# Design review: a minibinder for ArsN2

The target is the arsenic resistance N-acetyltransferase ArsN2 from Nitrogeniibacter aestuarii.

Target sequence: MTTRRISALANLDEACRMLAAEGLPTEDLTGANPPAMFGLFEGEALVGAVGLEAHPPFGLLRSLVVASDHRGRGLAQALIQFIEREAAQAGIRRIYLLTTSAQGFFESVGYCVSLRETAPAAITRTAQFAGLCPASATLMMRAVD

Starting binder sequence: NRLQRLLNRLSELVEKLAERGPSESDFAAAFRVAEEFLREARRERRRARRRGRDSRREDARIAQYYSLYRLHAAALEALYRRYLRRRQ

Predicted structure:
Amino acid sequence: MTTRRISALANLDEACRMLAAEGLPTEDLTGANPPAMFGLFEGEALVGAVGLEAHPPFGLLRSLVVASDHRGRGLAQALIQFIEREAAQAGIRRIYLLTTSAQGFFESVGYCVSLRETAPAAITRTAQFAGLCPASATLMMRAVD
Amino acid sequence: NRLQRLLNRLSELVEKLAERGPSESDFAAAFRVAEEFLREARRERRRARRRGRDSRREDARIAQYYSLYRLHAAALEALYRRYLRRRQ
């Protein structure tokens, strides 16, 4: 019987390969101040990942990926729900993200487009906001409680 | 590895604090584990540097453990602030 579980990642090699295959940034994941990274496993196989940069009361959701052969099964939503629970526990009241291509998906799971000028300094100073994501990326936000 | 075991223990203690009516001693136990993590992380960083080799991979692993630590420490602080407010 294959069990589904989400747990913290210390070895990021497989998650980085999965992210790179989708053209997502990986360069700061092995740097000095990475996000906290979590993996979704079926048995011992990593099938998805997500990261959280905690800047209470704010958080940045990033590095969300699901293995291409496991899509359409609600796994991305499960990873997002997990991050929202972890964020709320850590005193995060608002989660931000930047996306170029998945706005509709994030809207379907409760995120709204947010104006960049309304973003708090803790978010605008992140590497994602300052340079790793294109300036054309859409800022989205959800309140969590 | 010792950093991972300390992180697992801290996570477990934070979850228990969130689920029940915790005591001051429950918080003290969680804070002690948090402090031990920081001491162990500093020790491991010093050991890597003393070897006189490229320590980049080990530095990255310690940084990931530290990012997870910060998330749990933030949760612990939020829970403790709530606990103190309820006692007023």
């Amino acid at each position: 019987m294959t069990t589904r579980r989400i747990s913290a990642l210390a070895n990021l090699d497989e998650a980085c390969r999965m992210l790179a295959a989708e053209g997502l940034p990986t360069e700061d994941l092995t740097g000095a101040n990475p996000p906290a990274m979590f993996g979704l496993f079926e048995g011992e196989a990593l099938v998805g990942a997500v990261g959280l940069e905690a800047h209470p009361p704010f958080g940045l959701l990033r590095s969300l990926v699901v293995a291409s052969d496991h899509r359409g099964r609600g796994l991305a939503q499960a990873l997002i729900q997990f991050i929202e629970r972890e964020a709320a526990q850590a005193g995060i009241r608002r989660i931000y993200l930047l996306t170029t291509s998945a706005q509709g998906f994030f809207e379907s799971v409760g995120y709204c487009v947010s104006l960049r000028e309304t973003a708090p300094a803790a978010i605008t100073r992140t590497a994602q906001f300052a340079g790793l994501c294109p300036a054309s990326a859409t800022l989205m936000m959800r309140a969590v409680d | 590895n010792r950093l991972q075991r300390l992180l697992n223990r801290l996570s477990e203690l934070v979850e228990k604090l969130a689920e029940r009516g915790p005591s001051e001693s429950d918080f003290a136990a969680a804070f002690r584990v948090a402090e031990e993590f920081l001491r162990e992380a500093r020790r491991e960083r010093r050991r890597a540097r003393r070897r006189g080799r490229d320590s980049r991979r080990e530095d990255a692993r310690i940084a990931q453990y530290y990012s997870l630590y910060r998330l749990h420490a933030a949760a612990l602080e939020a829970l403790y602030r709530r606990y103190l407010r309820r006692r007023q």

Every structure and binding outcome described here is a computational prediction, not a measurement.

## Y65W

Y65W, in the binder's third helix, comes out behind the starting design in the prediction. Tryptophan rests against the same target loop residue as tyrosine, Ala10, so the larger ring finds no new partner. Farther along, binder Leu71 loses target Leu52, which suggests that the added bulk shifts the helix. The starting design remains the parent sequence.

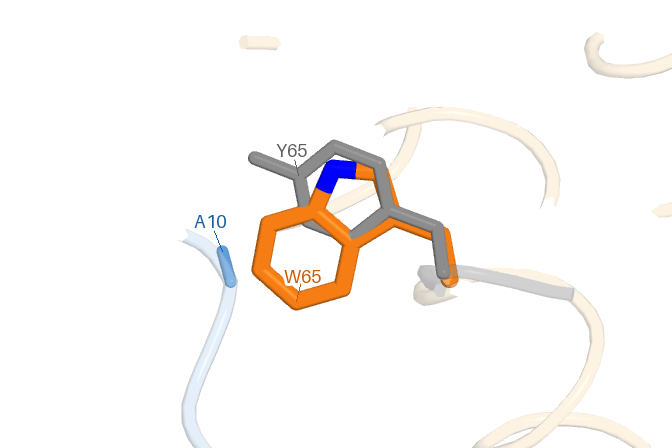
Y65W beside target Ala10, with the old side chain in gray, the new one in orange and the target in blue. Here and below, any dashes link polar atoms that lie close in one sampled model; the description keeps to bonds found in a majority of the models.

## Q4E and A75S

Together, Q4E and A75S are predicted to improve binding. Position 4, in the first helix, has no lasting target contact as either residue. In the third helix, Ala75 touches target Gln89 and Ala90, whereas serine keeps only Gln89. Elsewhere, binder Arg57 gains a salt bridge to target Asp13. A small polar residue may suit the neighboring glutamine, but neither mutation is tested alone. Both enter the parent sequence.

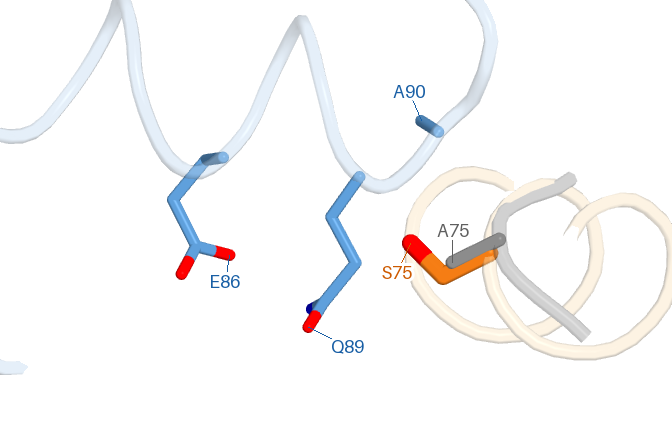
A75S with target Glu86, Gln89 and Ala90.

## V14L

The first-helix mutation V14L leaves predicted binding about the same. Valine and leucine both merely graze target Gln89. Binder Gln64 moves its hydrogen bond from the backbone of target Leu9 to that of Pro35, and nearby packing rearranges with no apparent net benefit. Val14 stays.

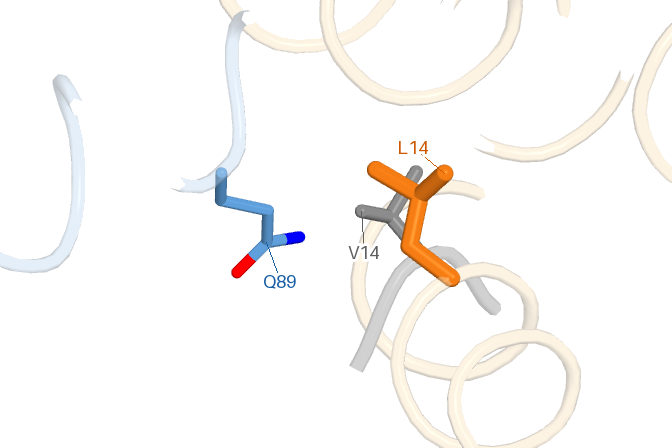
V14L near target Gln89.

## Y65F and A74G

The candidate with Y65F and A74G falls far behind the parent sequence in the prediction. Phenylalanine preserves the contact with target Ala10, while glycine gives up alanine's packing against target Ala90 and only skims that region. Glycine can also destabilize a helix, making it a plausible cause, although the missing tyrosine hydroxyl may matter too. Neither mutation is kept.

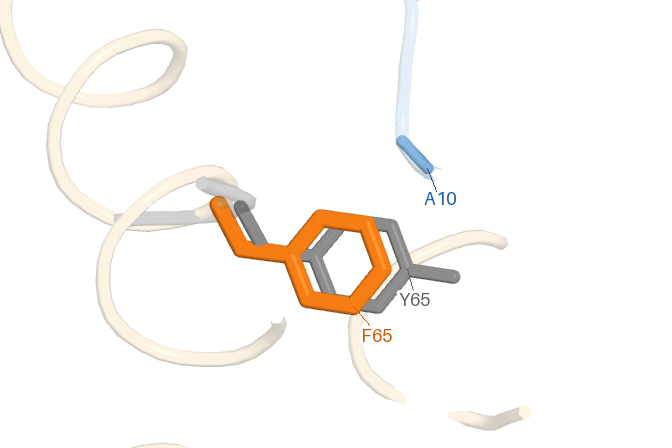
Y65F beside target Ala10.

## L68E and A74V

With L68E and A74V, the binder is much less likely to bind, by the model. In the parent sequence, Leu68 covers a nonpolar patch formed by target strand residues Ala8, Ala36 and Phe38, and binder Ala74 meets target Ala90. The candidate cannot be placed reliably, so its contacts are unknown. Burying a charge in that patch is probably costly, and beta-branched valine may also strain the helix. Both are dropped.

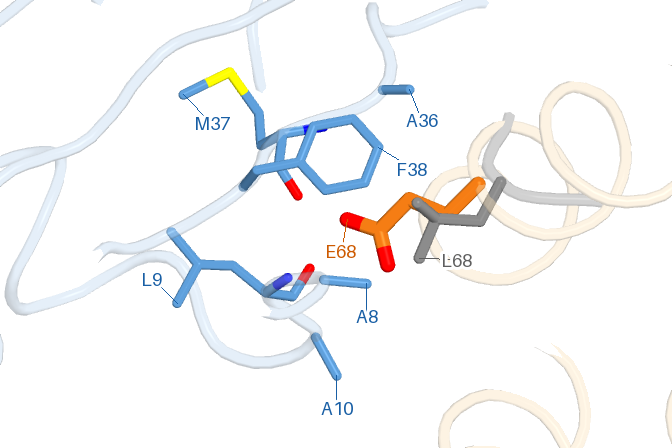
L68E with target Ala8, Leu9, Ala10, Ala36, Met37 and Phe38.

## S67P

S67P underperforms severely in silico. Binder Ser67 sits against target Pro34 and hydrogen-bonds to its backbone. Proline touches target Pro34, Pro35 and Ala36 but cannot donate that bond. The binder also loses its Arg57 salt bridge and the contacts of Ala60 and Ala63 with target Thr30 and Pro34, respectively, consistent with proline distorting the third helix. Ser67 is retained.

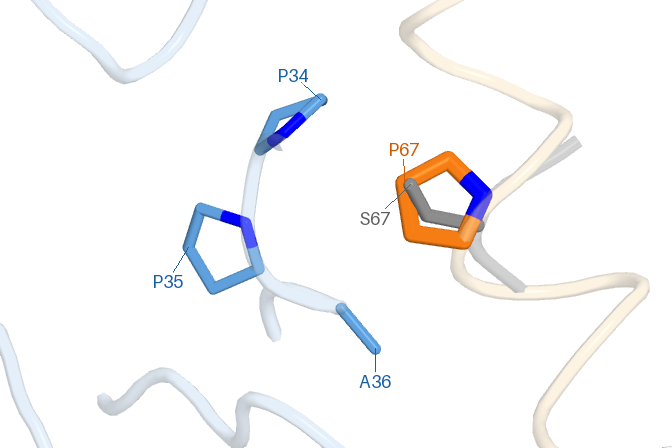
S67P with target Pro34, Pro35 and Ala36.

## A18R and A78H

Combining A18R with A78H gives a candidate level with the parent sequence in the prediction. Both alanines scarcely reach the target. Binder Arg18 now hydrogen-bonds to target Gln89, and binder His78 lies against target Ala90 and Gly91. These gains may be offset as binder Leu71 loses target Leu52 and binder Ser75 loses target Gln89. The pair is not adopted.

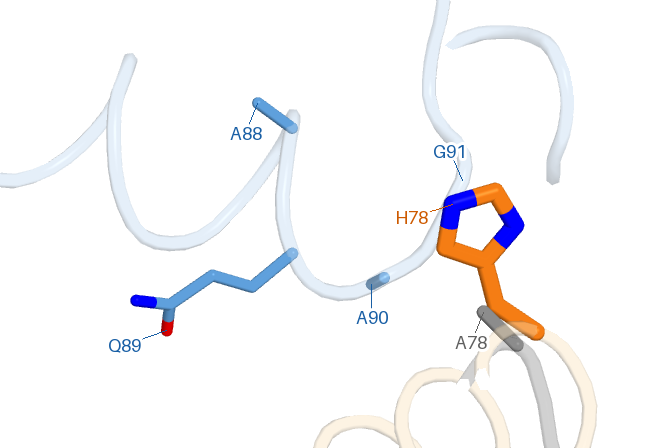
A78H with target Ala88, Gln89, Ala90 and Gly91.

## R86A

R86A has no appreciable effect on predicted binding. The position lies near the binder's C terminus, where neither arginine nor alanine holds a contact with the target, so its charge appears dispensable. The parent sequence is unchanged.

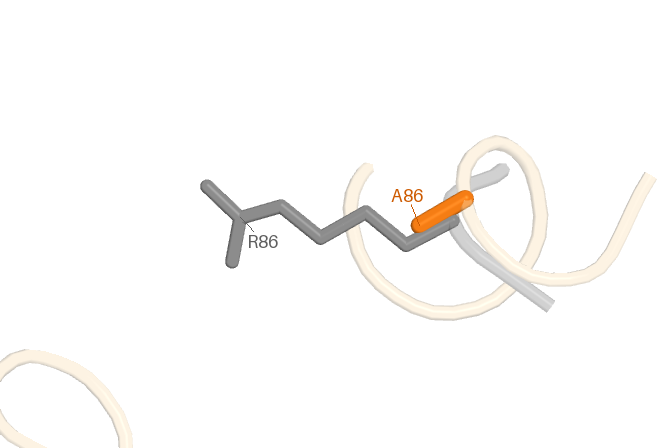
R86A, with no target residue close enough to be drawn.

## A63N and H72N

By the model, A63N with H72N is about as likely to bind as the parent sequence. Binder Asn63 keeps alanine's contact with target Pro34, adds Ala32 and hydrogen-bonds to the backbone of Gly31 in the same loop. Binder position 72 stays unengaged. Meanwhile, binder Gln64 gains target Leu12 but loses its bond to target Leu9, so one polar contact may simply replace another. Neither mutation is carried forward.

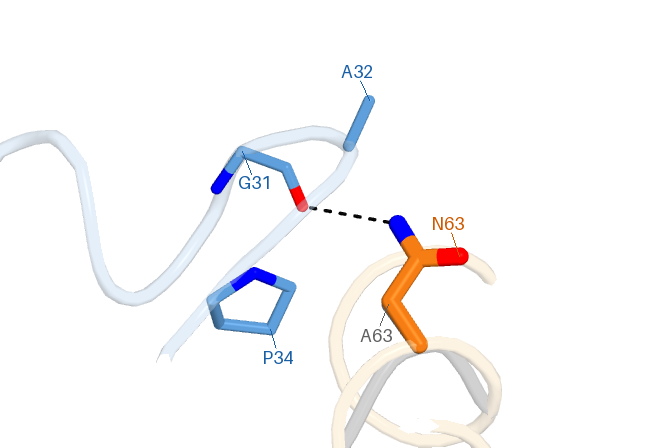
A63N with target Gly31, Ala32 and Pro34.

## R57I and A74M

R57I and A74M together perform on a par with the parent sequence in silico. Isoleucine gives up the salt bridge to target Asp13. Methionine extends beyond alanine's partner, target Ala90, to Ala54, Pro56 and Ile92, revealing a nonpolar surface within reach of a longer side chain. That gain may balance the missing salt bridge and binder Gln64's lost contacts with target Leu9 and Met37. The candidate is set aside.

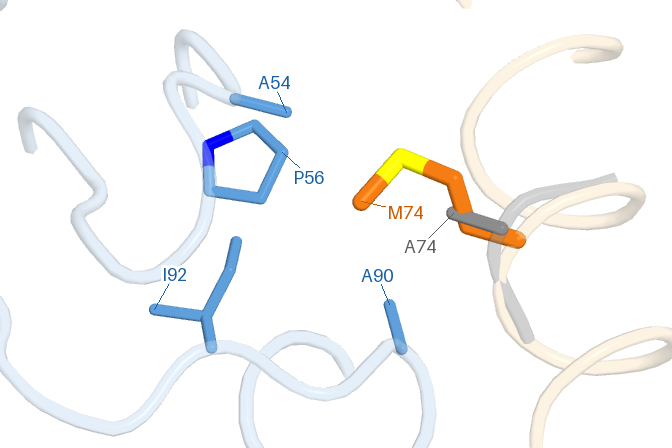
A74M with target Ala54, Pro56, Ala90 and Ile92.

## A78H

On its own, A78H comes out ahead in the prediction. Where alanine only brushes the target, the histidine ring settles against target Ala90 and Gly91 at the end of a helix, apparently outweighing binder Ala74's loosened contact with Ala90. Since the same parent sequence gains nothing from A78H paired with A18R, that arginine probably cancels the benefit. His78 joins the parent sequence.

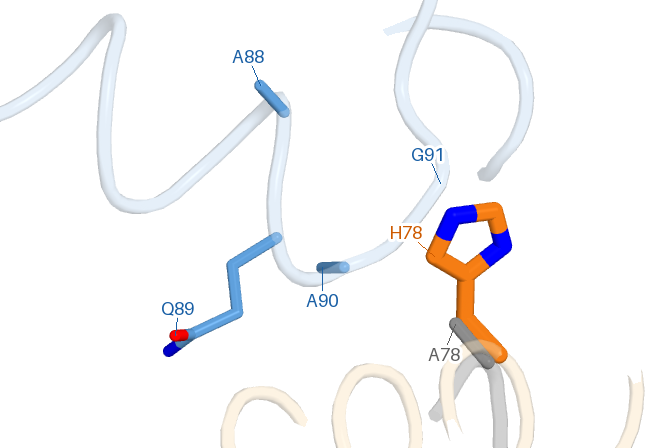
A78H beside target Ala88, Gln89, Ala90 and Gly91.

## S67N

The S67N candidate is expected to be a much weaker binder. Serine fits against target Pro34 and bonds to its backbone, but with asparagine the model finds no dependable placement, so no new contacts can be described. Asparagine can also donate a hydrogen bond, which suggests that its size or geometry is the problem this close to the target loop. Ser67 stays.

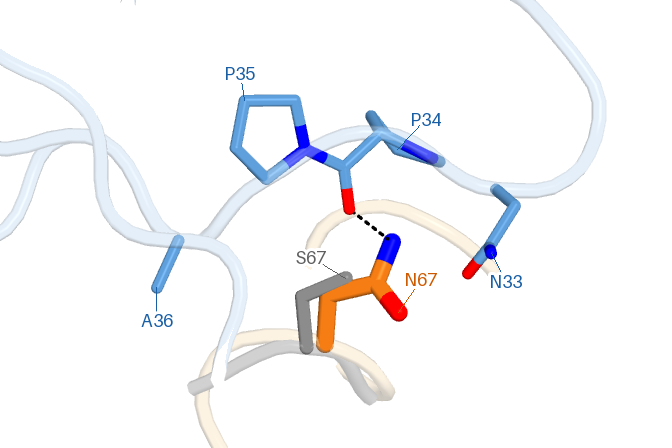
S67N with target Asn33, Pro34, Pro35 and Ala36.

## V14L with His78 in place

Repeated in the updated parent sequence, V14L is predicted to neither improve nor impair binding. Binder Val14 now rests against target Gln89, and leucine makes only a glancing contact despite its greater length. Binder Gln64 again switches its hydrogen bond from target Leu9 to Pro35, suggesting that either backbone partner serves. Valine is kept.

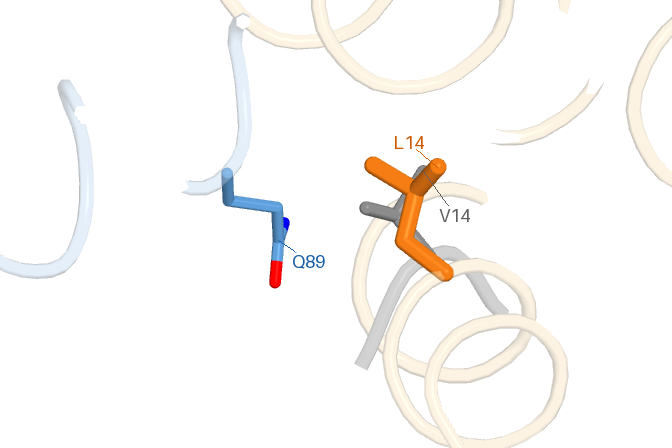
V14L beside target Gln89.

## R57L and R61K

R57L with R61K comes out even with the parent sequence in the prediction. Leucine loses the salt bridge to target Asp13 and finds no other partner, while lysine, like arginine, only grazes target Ala10. A few packing contacts elsewhere on the third helix also disappear. With no new contact to compensate, the result suggests that the salt bridge contributes little. Neither mutation is adopted.

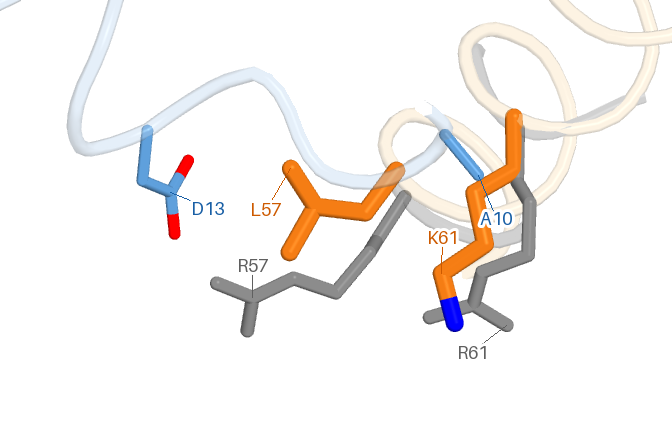
R57L and R61K with target Ala10 and Asp13.

## R70F and L79Q

R70F and L79Q, both in the third helix, are together predicted to impair binding greatly. Binder Arg70 lightly touches target Asn33, whereas phenylalanine holds no contact. Binder position 79 skims target Gln89 as either residue. Elsewhere, binder Ser75 gains a hydrogen bond to the backbone of target Gln89, and binder Ala63 loses target Ala32. These small shifts do not explain so large a drop. Both mutations are discarded.

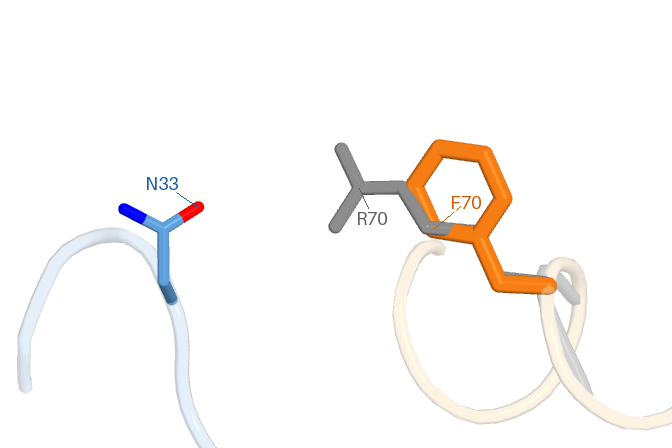
R70F near target Asn33.

## R61I and A74Y

The candidate carrying R61I and A74Y outperforms the parent sequence in silico. Isoleucine sits against target Ala10, which arginine hardly reaches. Tyrosine replaces alanine's marginal contacts with packing across target Ala54, Pro56 and Ala90, much the same surface that methionine finds. Binder Gln64 also gains a hydrogen bond to the backbone of target Pro35. Both mutations plausibly help by covering nonpolar surface, though their contributions cannot be separated. Both enter the parent sequence.

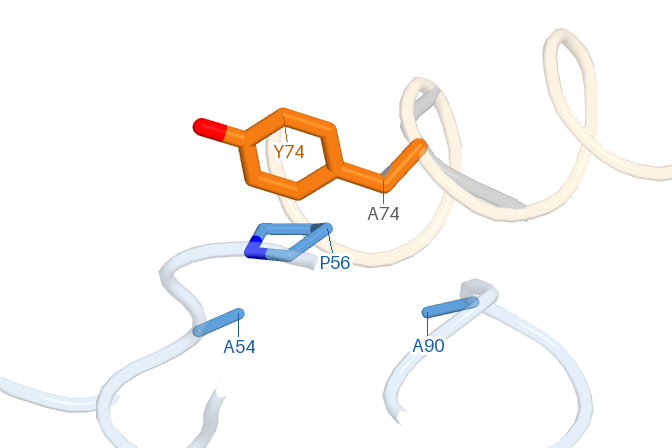
A74Y with target Ala54, Pro56 and Ala90.

## A18Y and S67A

A18Y with S67A makes the candidate less likely to bind, by the model. In the binder's first helix, Tyr18 lies against target Gln89, which alanine only brushes, and Glu15 gains a hydrogen bond to the same residue. Binder Ala67 touches target Pro34 and Ala36 but lacks the hydroxyl that bonds to the Pro34 backbone. That loss is the likelier cause, in keeping with the other replacements of Ser67. The pair is dropped.

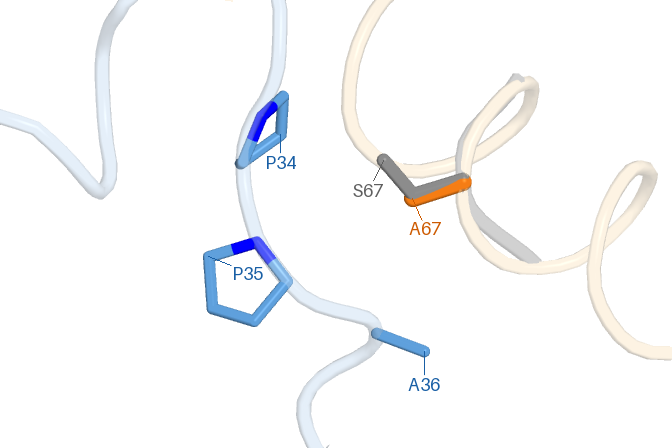
S67A with target Pro34, Pro35 and Ala36.

## A18Y and H72R

With A18Y and H72R, the candidate is expected to bind about as well as the parent sequence. Binder Tyr18 again meets target Gln89, and binder Arg72 forms a salt bridge to target Glu86 where histidine has no partner. Binder Glu15 adds a salt bridge to target Arg85 and a hydrogen bond to Gln89. However, binder Leu68 loses target Ala36 and binder Tyr74 loses target Ala90, so the polar gains may merely offset lost packing. Tyr18 appears tolerable here, which further implicates S67A in the previous result. Neither mutation is kept.

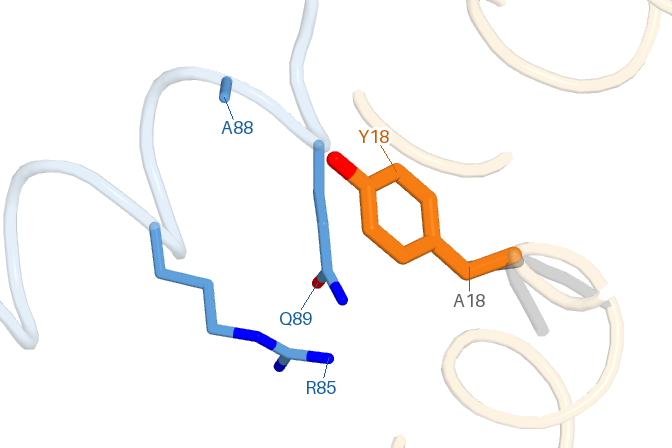
A18Y with target Arg85, Ala88 and Gln89.

## The final design

The best design carries Q4E, R61I, A74Y, A75S and A78H. It comes out far ahead of the starting design in the prediction, and its interface is modelled with confidence.

Final binder sequence: NRLERLLNRLSELVEKLAERGPSESDFAAAFRVAEEFLREARRERRRARRRGRDSRREDAIIAQYYSLYRLHAYSLEHLYRRYLRRRQ

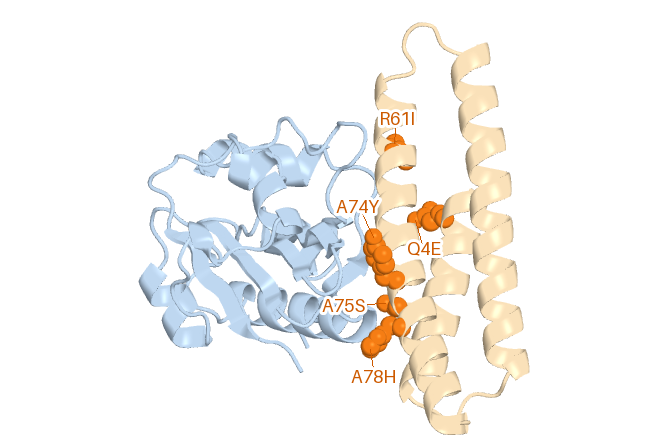
The final complex, with the target in pale blue, the binder in pale orange and the side chains that differ from the start as orange spheres.

## What the predictions favor

The predictions favor an interface carried by the binder's third helix. At its center, nonpolar Leu68 and Leu71 cover target strand residues Ala8, Ala36, Phe38 and Leu52. Beside them, binder position 67 appears to need a small hydrogen-bond donor for the backbone of target Pro34: every candidate with proline, asparagine or alanine in place of serine falls behind. Binder Gln64 supplies a second backbone bond, with more freedom in its choice of partner.

At one end of this core, the model favors binder Ile61 and Tyr65 around target Ala10, with the small Ala60 and Ala63 against target Thr30 and Pro34. At the other, it favors rings that cover more surface: binder Tyr74 over target Ala54, Pro56 and Ala90, and binder His78 over target Ala90 and Gly91, with the binder's small Ser75 beside target Gln89. Of the retained mutations, only A78H shows its benefit in isolation.

Peripheral salt bridges seem to make little difference to predicted binding. The predictions argue against replacing binder Ser67 or enlarging Tyr65 to tryptophan. They also caution against a charge at binder position 68, glycine or valine at 74, Y65F, R70F and L79Q, although each of these is tested only as part of a pair.